Mutating a minibinder against a bacterial putative restriction endonuclease domain-containing protein

Target sequence: MATSSARPGEAQGHQTVADLLDRLGGIPARRVRLRPTPGTATERDVVAIHDHENRLCELVDGVLAEKVTGFDESIEALLLASALMNYLRVHDLGKVVGADGMMRLIPGLVRIPDVAFLSWGRFPKGRRRRGEIPAVVPDLVVEILSRGNTRKEMARKLGEYFRAGVRLVWYVEPRTKTVRVDSSPDEVVALGEGDSLDGGDVLPGFALPICPWLDEAARSGPRP

Starting binder: MALFKGLTDEQKEKVKKSPEYRKLRKRSAEYFDRNMELREKQAELEGMDPDSDDFIALALSIEKEPEKLKKEFKKLMKEWKKLKKELDKLKN

Backbone model:
Amino acid sequence: MATSSARPGEAQGHQTVADLLDRLGGIPARRVRLRPTPGTATERDVVAIHDHENRLCELVDGVLAEKVTGFDESIEALLLASALMNYLRVHDLGKVVGADGMMRLIPGLVRIPDVAFLSWGRFPKGRRRRGEIPAVVPDLVVEILSRGNTRKEMARKLGEYFRAGVRLVWYVEPRTKTVRVDSSPDEVVALGEGDSLDGGDVLPGFALPICPWLDEAARSGPRP
Amino acid sequence: MALFKGLTDEQKEKVKKSPEYRKLRKRSAEYFDRNMELREKQAELEGMDPDSDDFIALALSIEKEPEKLKKEFKKLMKEWKKLKKELDKLKN
């Protein structure tokens, strides 16, 4: 019989650094925190590192993976979030969450999308302390691809998002102005320069032309 | 994408099972995988000694990939637009 390489009782241990990185999708080693020991981290560590070091970490299988945000990606994300917020001011469907919004998607999994939309039905209810990571699953996740992302990490995150109940995922490649749209595990569509992001059933009526958005993000001076 | 907009649930399921959609979905996913792999290799080159044998081998291995990906994406967009036109004929 095929057997796991993990021994009984070693729920979160990794045998080598290479094993650890491979399970996380081959992400750069500089993103992986060694303290606490990989496999043993908890949400308390995510909050503590944020509070004391001003760093953003995702939590995956007891491993803390730092989120790296670039200057250009920040501008692209903010412009998209602004378009979403303007839309939501007229169509009161929920809230937009920015690039530092930590979300517990399922027990032991904390992700920080570049932009997220939470419908009112999914928005946290009841009392919770400010600063605690909410248990929420956004309807829309947007990831803006940057130098520190890998194909395997993207694939892992996509699986996680749909298992948790995310309904729509946009993977944005700014260099080519292309967007991968996943609306379910078996529904993928490619969008290019002449297309618009479409909110589908998640944000009915929302549309944002891709080129005008990314061209605005890329400007380095005022309009003529 | 509004590809499925205006279709009944039954129509959506037929399209999702069709060979035409499945082939296009697979090719689109492969495009994005290849684009990400190119990004990873380009980032790796930035950290290498440009005179090293490893740098030269990696740079040559990806030399033509950007143009191949650009051409593939253009083909994908034509096929997605064709499919959308056919699906628009089904809307009520």
């Amino acid at each position: 019989m095929a057997t796991s390489s993990a021994r009984p009782g070693e729920a979160q241990g990794h045998q080598t650094v290479a094993d650890l990185l491979d399970r996380l999708g081959g992400i750069p080693a500089r993103r992986v925190r060694l303290r606490p020991t990989p496999g043993t981290a908890t949400e308390r560590d995510v909050v503590a590192i944020h509070d004391h070091e001003n760093r953003l970490c995702e939590l995956v299988d007891g491993v803390l993976a730092e989120k790296v945000t670039g200057f250009d990606e920040s501008i692209e994300a903010l412009l998209l979030a602004s378009a979403l917020m303007n839309y939501l001011r007229v169509h009161d469907l929920g809230k937009v969450v920015g690039a530092d919004g930590m979300m517990r998607l399922i027990p032991g999994l904390v992700r920080i999308p570049d932009v997220a939309f939470l419908s009112w039905g999914r928005f946290p209810k009841g009392r919770r302390r400010r600063g605690e990571i909410p248990a929420v699953v956004p309807d829309l996740v947007v990831e803006i691809l940057s130098r520190g992302n890998t194909r395997k990490e993207m694939a892992r995150k996509l699986g996680e998002y749909f298992r948790a109940g995310v309904r729509l995922v946009w993977y944005v490649e700014p260099r080519t102005k292309t967007v991968r749209v996943d609306s379910s595990p078996d529904e993928v569509v490619a969008l290019g320069e002449g297309d618009s992001l479409d909110g589908g059933d998640v944000l009915p009526g929302f549309a944002l032309p891709i080129c005008p958005w990314l061209d605005e993000a890329a400007r380095s001076g005022p309009r003529p | 994408m509004a590809l499925f907009k205006g279709l009944t649930d039954e129509q959506k399921e037929k399209v999702k099972k069709s060979p035409e959609y499945r082939k296009l979905r697979k090719r689109s996913a492969e495009y994005f995988d290849r684009n990400m792999e190119l990004r990873e290799k380009q980032a790796e080159l930035e950290g290498m000694d440009p005179d090293s044998d490893d740098f030269i081998a990696l740079a040559l291995s990806i030399e033509k990939e950007p143009e191949k990906l650009k051409k593939e994406f253009k083909k994908l967009m034509k096929e997605w637009k064709k499919l959308k036109k056919e699906l628009d004929k089904l809307k009520n």

All structures and binding effects here are computed, not observed in experiments.

1. A2L/F32M. Binder Ala2 only grazes target Asp198, while binder Phe32 rests against target Val179, Arg180 and Ala190. The predicted effect is strongly unfavorable for binding. No reliable complex emerges. Flexible methionine may be a poor substitute for a flat ring on this strand surface, though Leu2 could also contribute.

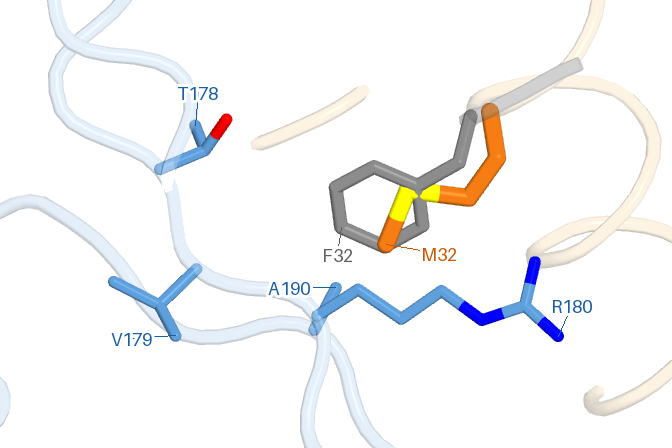
F32M near target Val179, Arg180 and Ala190, with the old side chain gray, the new one orange and target residues blue. Dashes in these pictures mark polar contacts in a single prediction; the discussion ignores those that don't recur across predictions.

2. R25H/R39K. Binder Arg25 lies against target Asp186 and Val188, hydrogen bonding to the Asp186 backbone. Binder Arg39 contacts target Ser146 and Arg175 and forms a salt bridge with Glu173. This variant is thought to leave the binder much less able to bind. His25 adds backbone hydrogen bonds and Lys39 keeps the salt bridge, but binder Tyr21 and Trp80 lose contacts with target Val188. Keeping the charge at 39 appears insufficient to protect this pair.

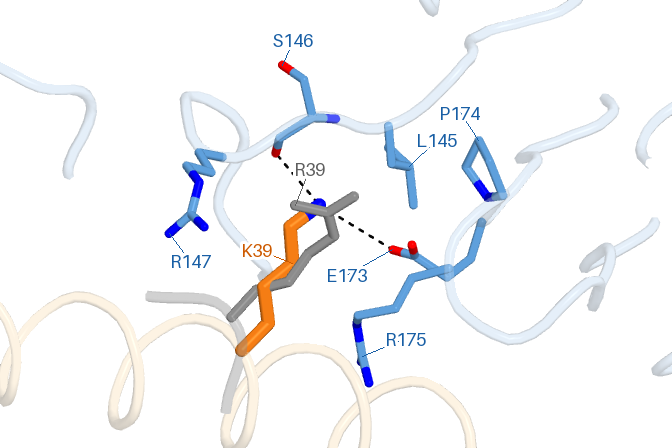
R39K near target Ser146, Glu173 and Arg175.

3. Y21F/E40P. Binder Tyr21 hydrogen bonds to the backbone of target Asp186 and Val188; binder Glu40 touches target Thr150 and bonds to the Arg151 backbone. Predicted binding goes down. Phe21 has no lasting contact, and Pro40 merely brushes target Arg147. Both mutations remove hydrogen-bonding groups, and proline may also distort the second helix.

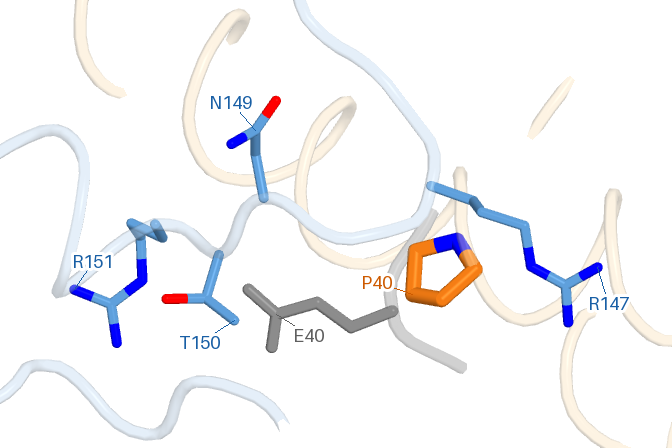
E40P near target Arg147, Thr150 and Arg151.

4. D33E/M36F. Binder Asp33 touches target Arg151, and binder Met36 nestles among target Leu145, Asn149, Thr150, Arg151 and Met154. The variant is modelled as a far weaker binder than the incumbent, still the starting design. Its placement becomes uncertain. A rigid ring may not fit where methionine can bend, although the longer Glu33 is not cleared of blame.

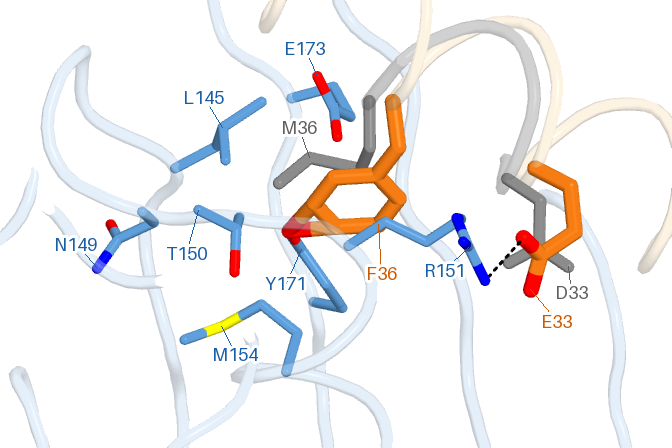
M36F and D33E near target Leu145, Thr150, Arg151 and Met154.

5. F32H/R39Q. Binder Phe32 covers the patch around target Val179, and binder Arg39 pairs with target Glu173. The computed effect on binding is very unfavorable. There is no dependable binding geometry to inspect. A more polar ring and a lost positive charge are both plausible causes.

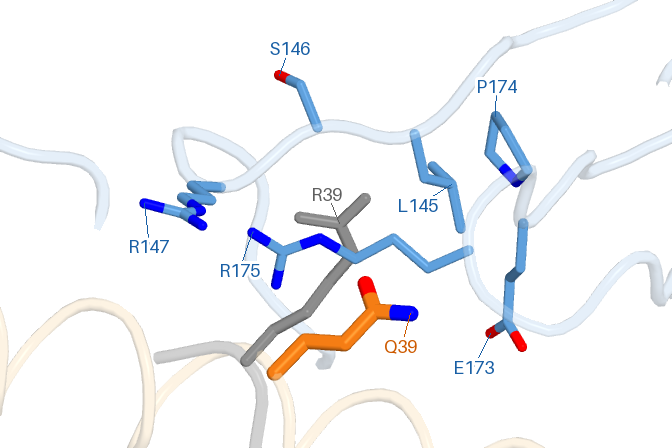
R39Q near target Ser146, Glu173 and Arg175.

6. N35Q/W80Y. Binder Asn35 hydrogen bonds to target Glu173, while binder Trp80, in the third helix, leans on target Val188 and Val189. The variant is expected to leave the binder better able to bind, and it becomes the incumbent. Gln35 lies against Glu173 and hydrogen bonds to target Thr176 and Thr178. Tyr80 contacts target Val189 and Ala190, bonding to the latter's backbone. Glutamine's reach and tyrosine's hydroxyl could each help, but their contributions cannot be separated.

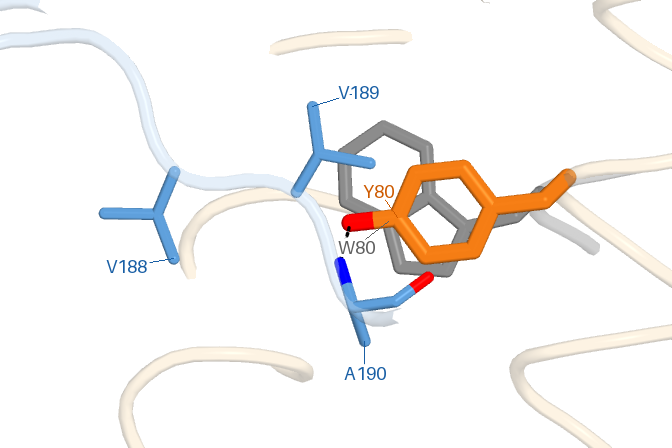
W80Y near target Val188, Val189 and Ala190.

7. D33E/E37K. Binder Asp33 and Glu37 both touch target Arg151, with Glu37 forming a salt bridge. In the prediction, binding drops sharply. Glu33 makes its own bridge to Arg151, while Lys37 hardly reaches it. The likely problem is a positive charge placed beside arginine, which the new bridge does not seem to offset.

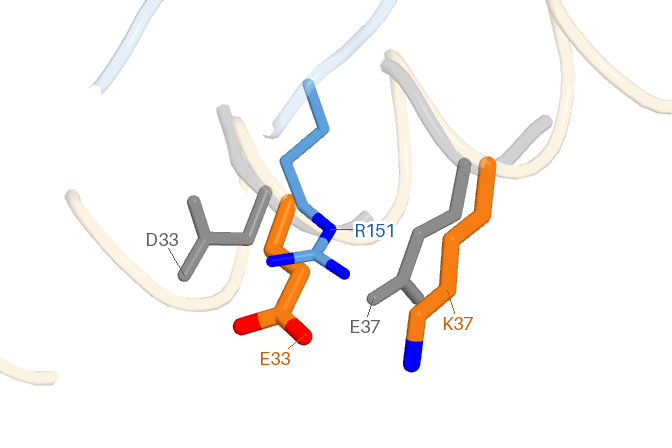
D33E and E37K near target Arg151.

8. A2R/E37Q. Binder Ala2 has only glancing contact with target Asp198, and binder Glu37 pairs with target Arg151. This is predicted to be a much weaker binder than the incumbent. Arg2 gains a salt bridge to Asp198, but Gln37 nearly loses Arg151, and binder Tyr80 loses its backbone bond to target Ala190. Together with the previous variant, this suggests that position 37 needs its negative charge.

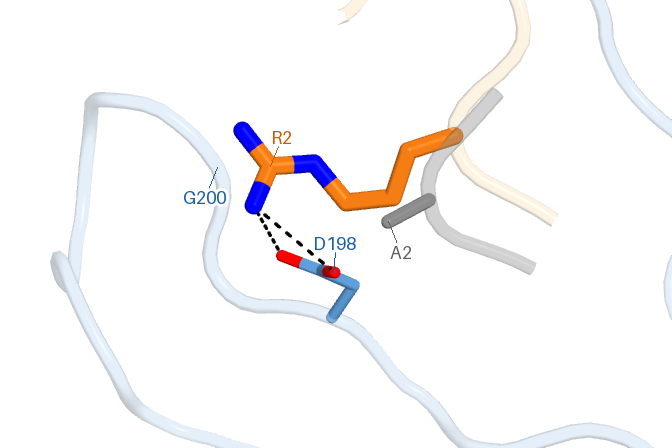
A2R near target Asp198 and Gly200.

9. E40N/E46D. Binder Glu40 engages target Thr150 and the Arg151 backbone, and binder Glu46 forms a salt bridge with target Arg147. The modelled effect is unfavorable for binding. Asn40 bonds to the backbone of target Asn149 instead, and Asp46 has no steady partner. Both side chains are shorter, so reach probably matters along this target loop.

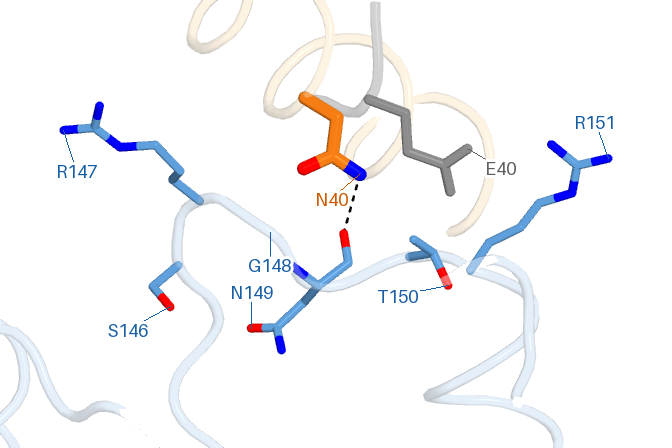
E40N near target Asn149, Thr150 and Arg151.

10. Y31F/M36T. Binder Tyr31 skims target Thr176 and Thr178; binder Met36 touches target Leu145, Asn149, Thr150 and Arg151. The variant is thought to leave the binder far less able to bind. Phe31 makes no stable contact, and Thr36 touches target Thr150, Arg151 and Met154 but misses Leu145 and Asn149. Short, branched threonine probably fills this site poorly and is also less suited to a helix.

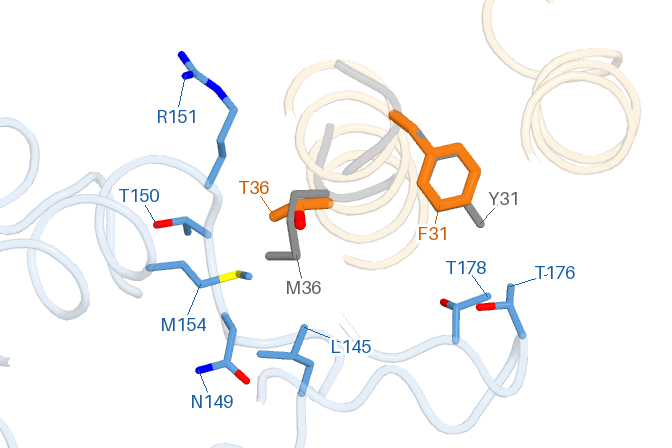
M36T and Y31F near target Leu145, Asn149, Arg151 and Thr178.

11. R39L/A43V. In the incumbent, binder Arg39 contacts target Leu145, bonds to the Ser146 backbone and bridges to Glu173, despite the like charge of target Arg175 nearby. Binder Ala43 just grazes target Arg147. Computed binding falls. Leu39 rests against Glu173 and Arg175, Val43 meets Arg147, and binder Gln42 loses its hydrogen bond to Arg175. Nonpolar contact seems a poor trade for this polar network, even with the repulsion removed.

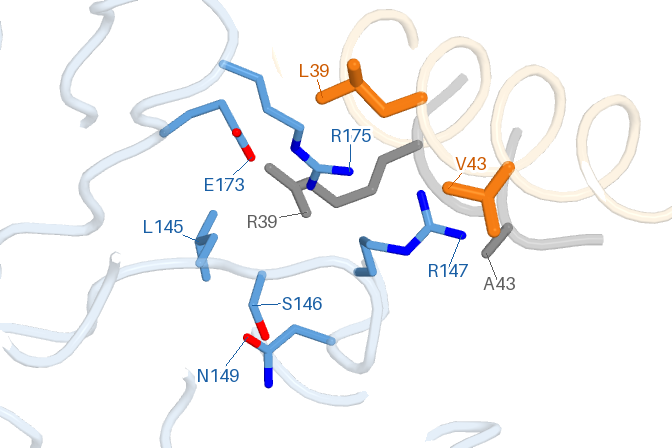
R39L and A43V near target Ser146, Arg147, Glu173 and Arg175.

12. K16H/F32Q. Binder Lys16, in the first helix, forms a salt bridge with target Glu187, and binder Phe32 sits on target Val179, Arg180 and Ala190. The result is predicted to bind far more weakly than the incumbent. No convincing docked arrangement remains. Histidine is mostly uncharged and glutamine lacks a hydrophobic face, so either could be responsible.

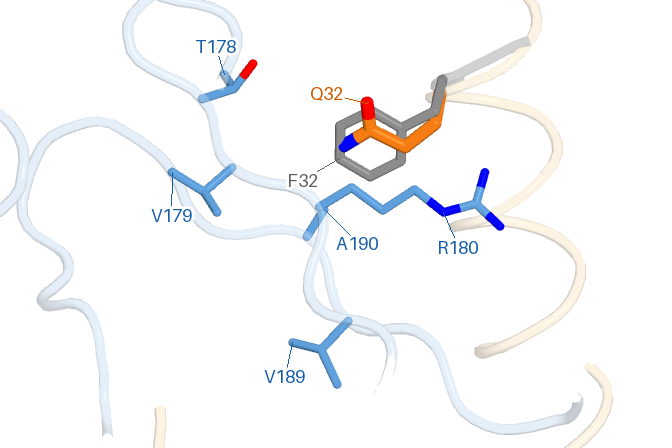
F32Q near target Val179, Arg180 and Ala190.

13. Y21F/F32Y. Binder Tyr21 bonds to the backbone of target Val188, while binder Phe32 occupies the patch beside target Ala190. The predicted effect on binding is heavily unfavorable. The binder's position is again unresolved. Y21F did not prevent docking in variant 3, so suspicion falls on Tyr32, whose hydroxyl may lack room or a partner.

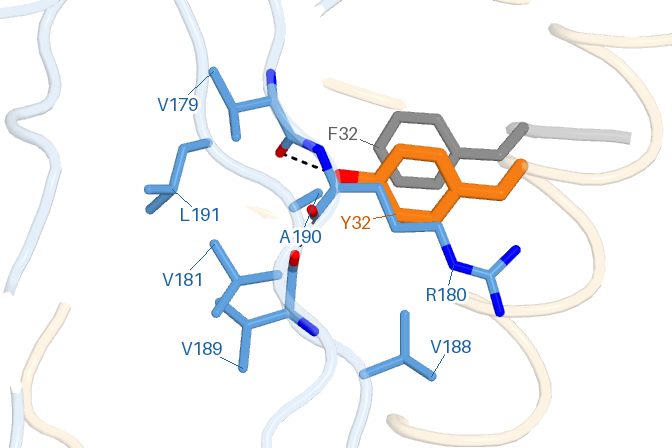
F32Y near target Val179, Arg180 and Ala190.

14. K12R/S28T. Binder Lys12 forms a salt bridge with target Asp201, and binder Ser28 makes only faint contact with target Val188 and Ala190. This variant is expected to improve the binder's ability to bind, and it takes over as incumbent. Arg12 switches to target Glu187, Thr28 settles against Val188 and Ala190, and binder Leu3 gains contact with target Val189. Threonine's methyl plausibly fills a small gap, though the new charge pairing may matter too. Binder Tyr80 loses its Ala190 backbone bond, which therefore seems dispensable.

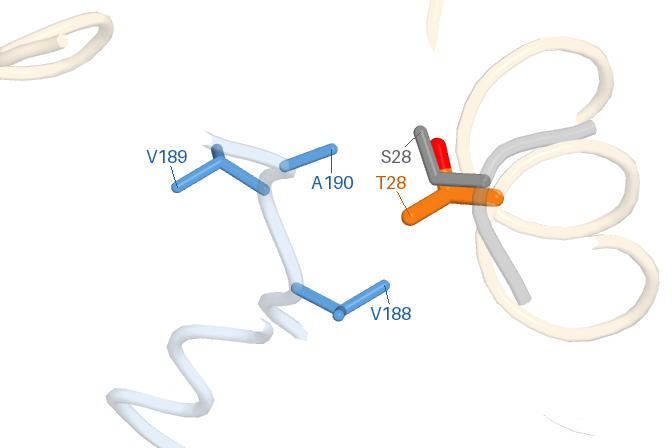
S28T near target Val188, Val189 and Ala190.

15. L3F/R25W. Binder Leu3 touches target Val189; binder Arg25 contacts target Val188 and bonds to the Asp186 backbone. Modelled binding declines. Phe3 finds no consistent partner, while Trp25 lies across target Asp186, Glu187 and Val188 without the hydrogen bond. Aromatic bulk probably cannot replace a positive hydrogen-bond donor beside these acidic residues.

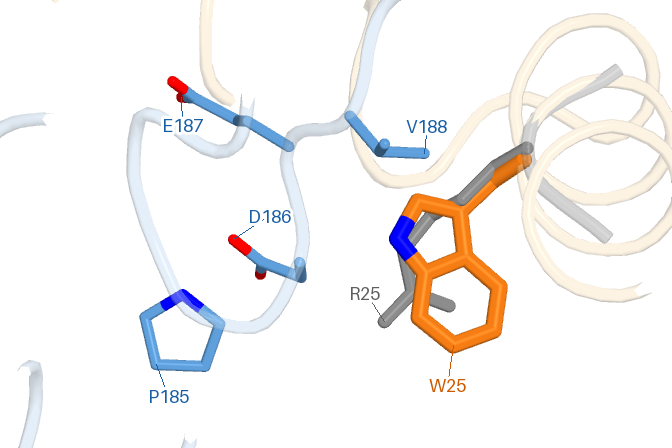
R25W near target Asp186, Glu187 and Val188.

16. Y31F/F73Y. Binder Tyr31 lightly brushes target Thr176 and Thr178, and binder Phe73 lies against target Thr178, Ala190, Leu191 and Gly192. The variant is computed to be a much weaker binder than the incumbent. Phe31 stays marginal. Tyr73 bonds to the Gly192 backbone but loses Ala190 and Leu191, so its hydroxyl may pull the ring off a nonpolar seat. Y31F also appeared in variant 10 and could cost more than its sparse contacts suggest.

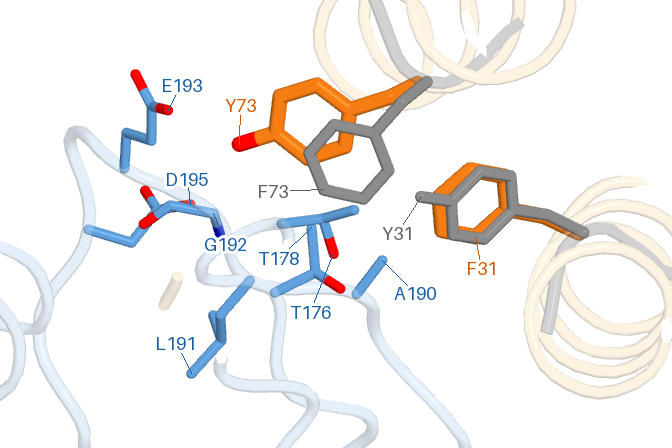
F73Y and Y31F near target Thr178, Ala190, Leu191 and Gly192.

The best design overall is variant 14, which carries K12R/S28T/N35Q/W80Y and is predicted to bind far better than the start, with a confidently modelled interface.

Final binder: MALFKGLTDEQREKVKKSPEYRKLRKRTAEYFDRQMELREKQAELEGMDPDSDDFIALALSIEKEPEKLKKEFKKLMKEYKKLKKELDKLKN

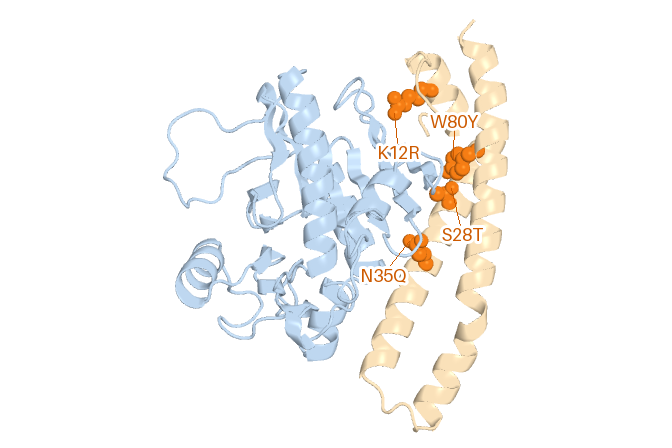
The final complex, with the target pale blue, the binder pale orange and side chains that differ from the start as orange spheres.

Since mutations came in pairs, single-position preferences are inferences. The predictions favor a hydrophobic center, with binder Phe32 and Phe73 around target Ala190, Thr28 beside target Val188, and flexible Met36 reaching target Leu145 and Met154. Around it, they favor long, complementary charges: binder Arg12, Lys16 and Arg25 near target Asp186 and Glu187, Arg39 at target Glu173, Glu37 at target Arg151, and Glu46 at target Arg147. Binder Tyr21, Glu40 and Tyr80 supply hydrogen bonds to the target backbone, and Gln35 reaches target Thr176 and Thr178.

In the binder, the predictions argue against replacing Phe32, adding a hydroxyl at 73, putting a ring or a short side chain at 36, neutralizing or reversing Glu37, and shortening or replacing the polar residues at 39, 40 and 46. A new hydrogen bond or salt bridge often fails to make up for an established contact lost.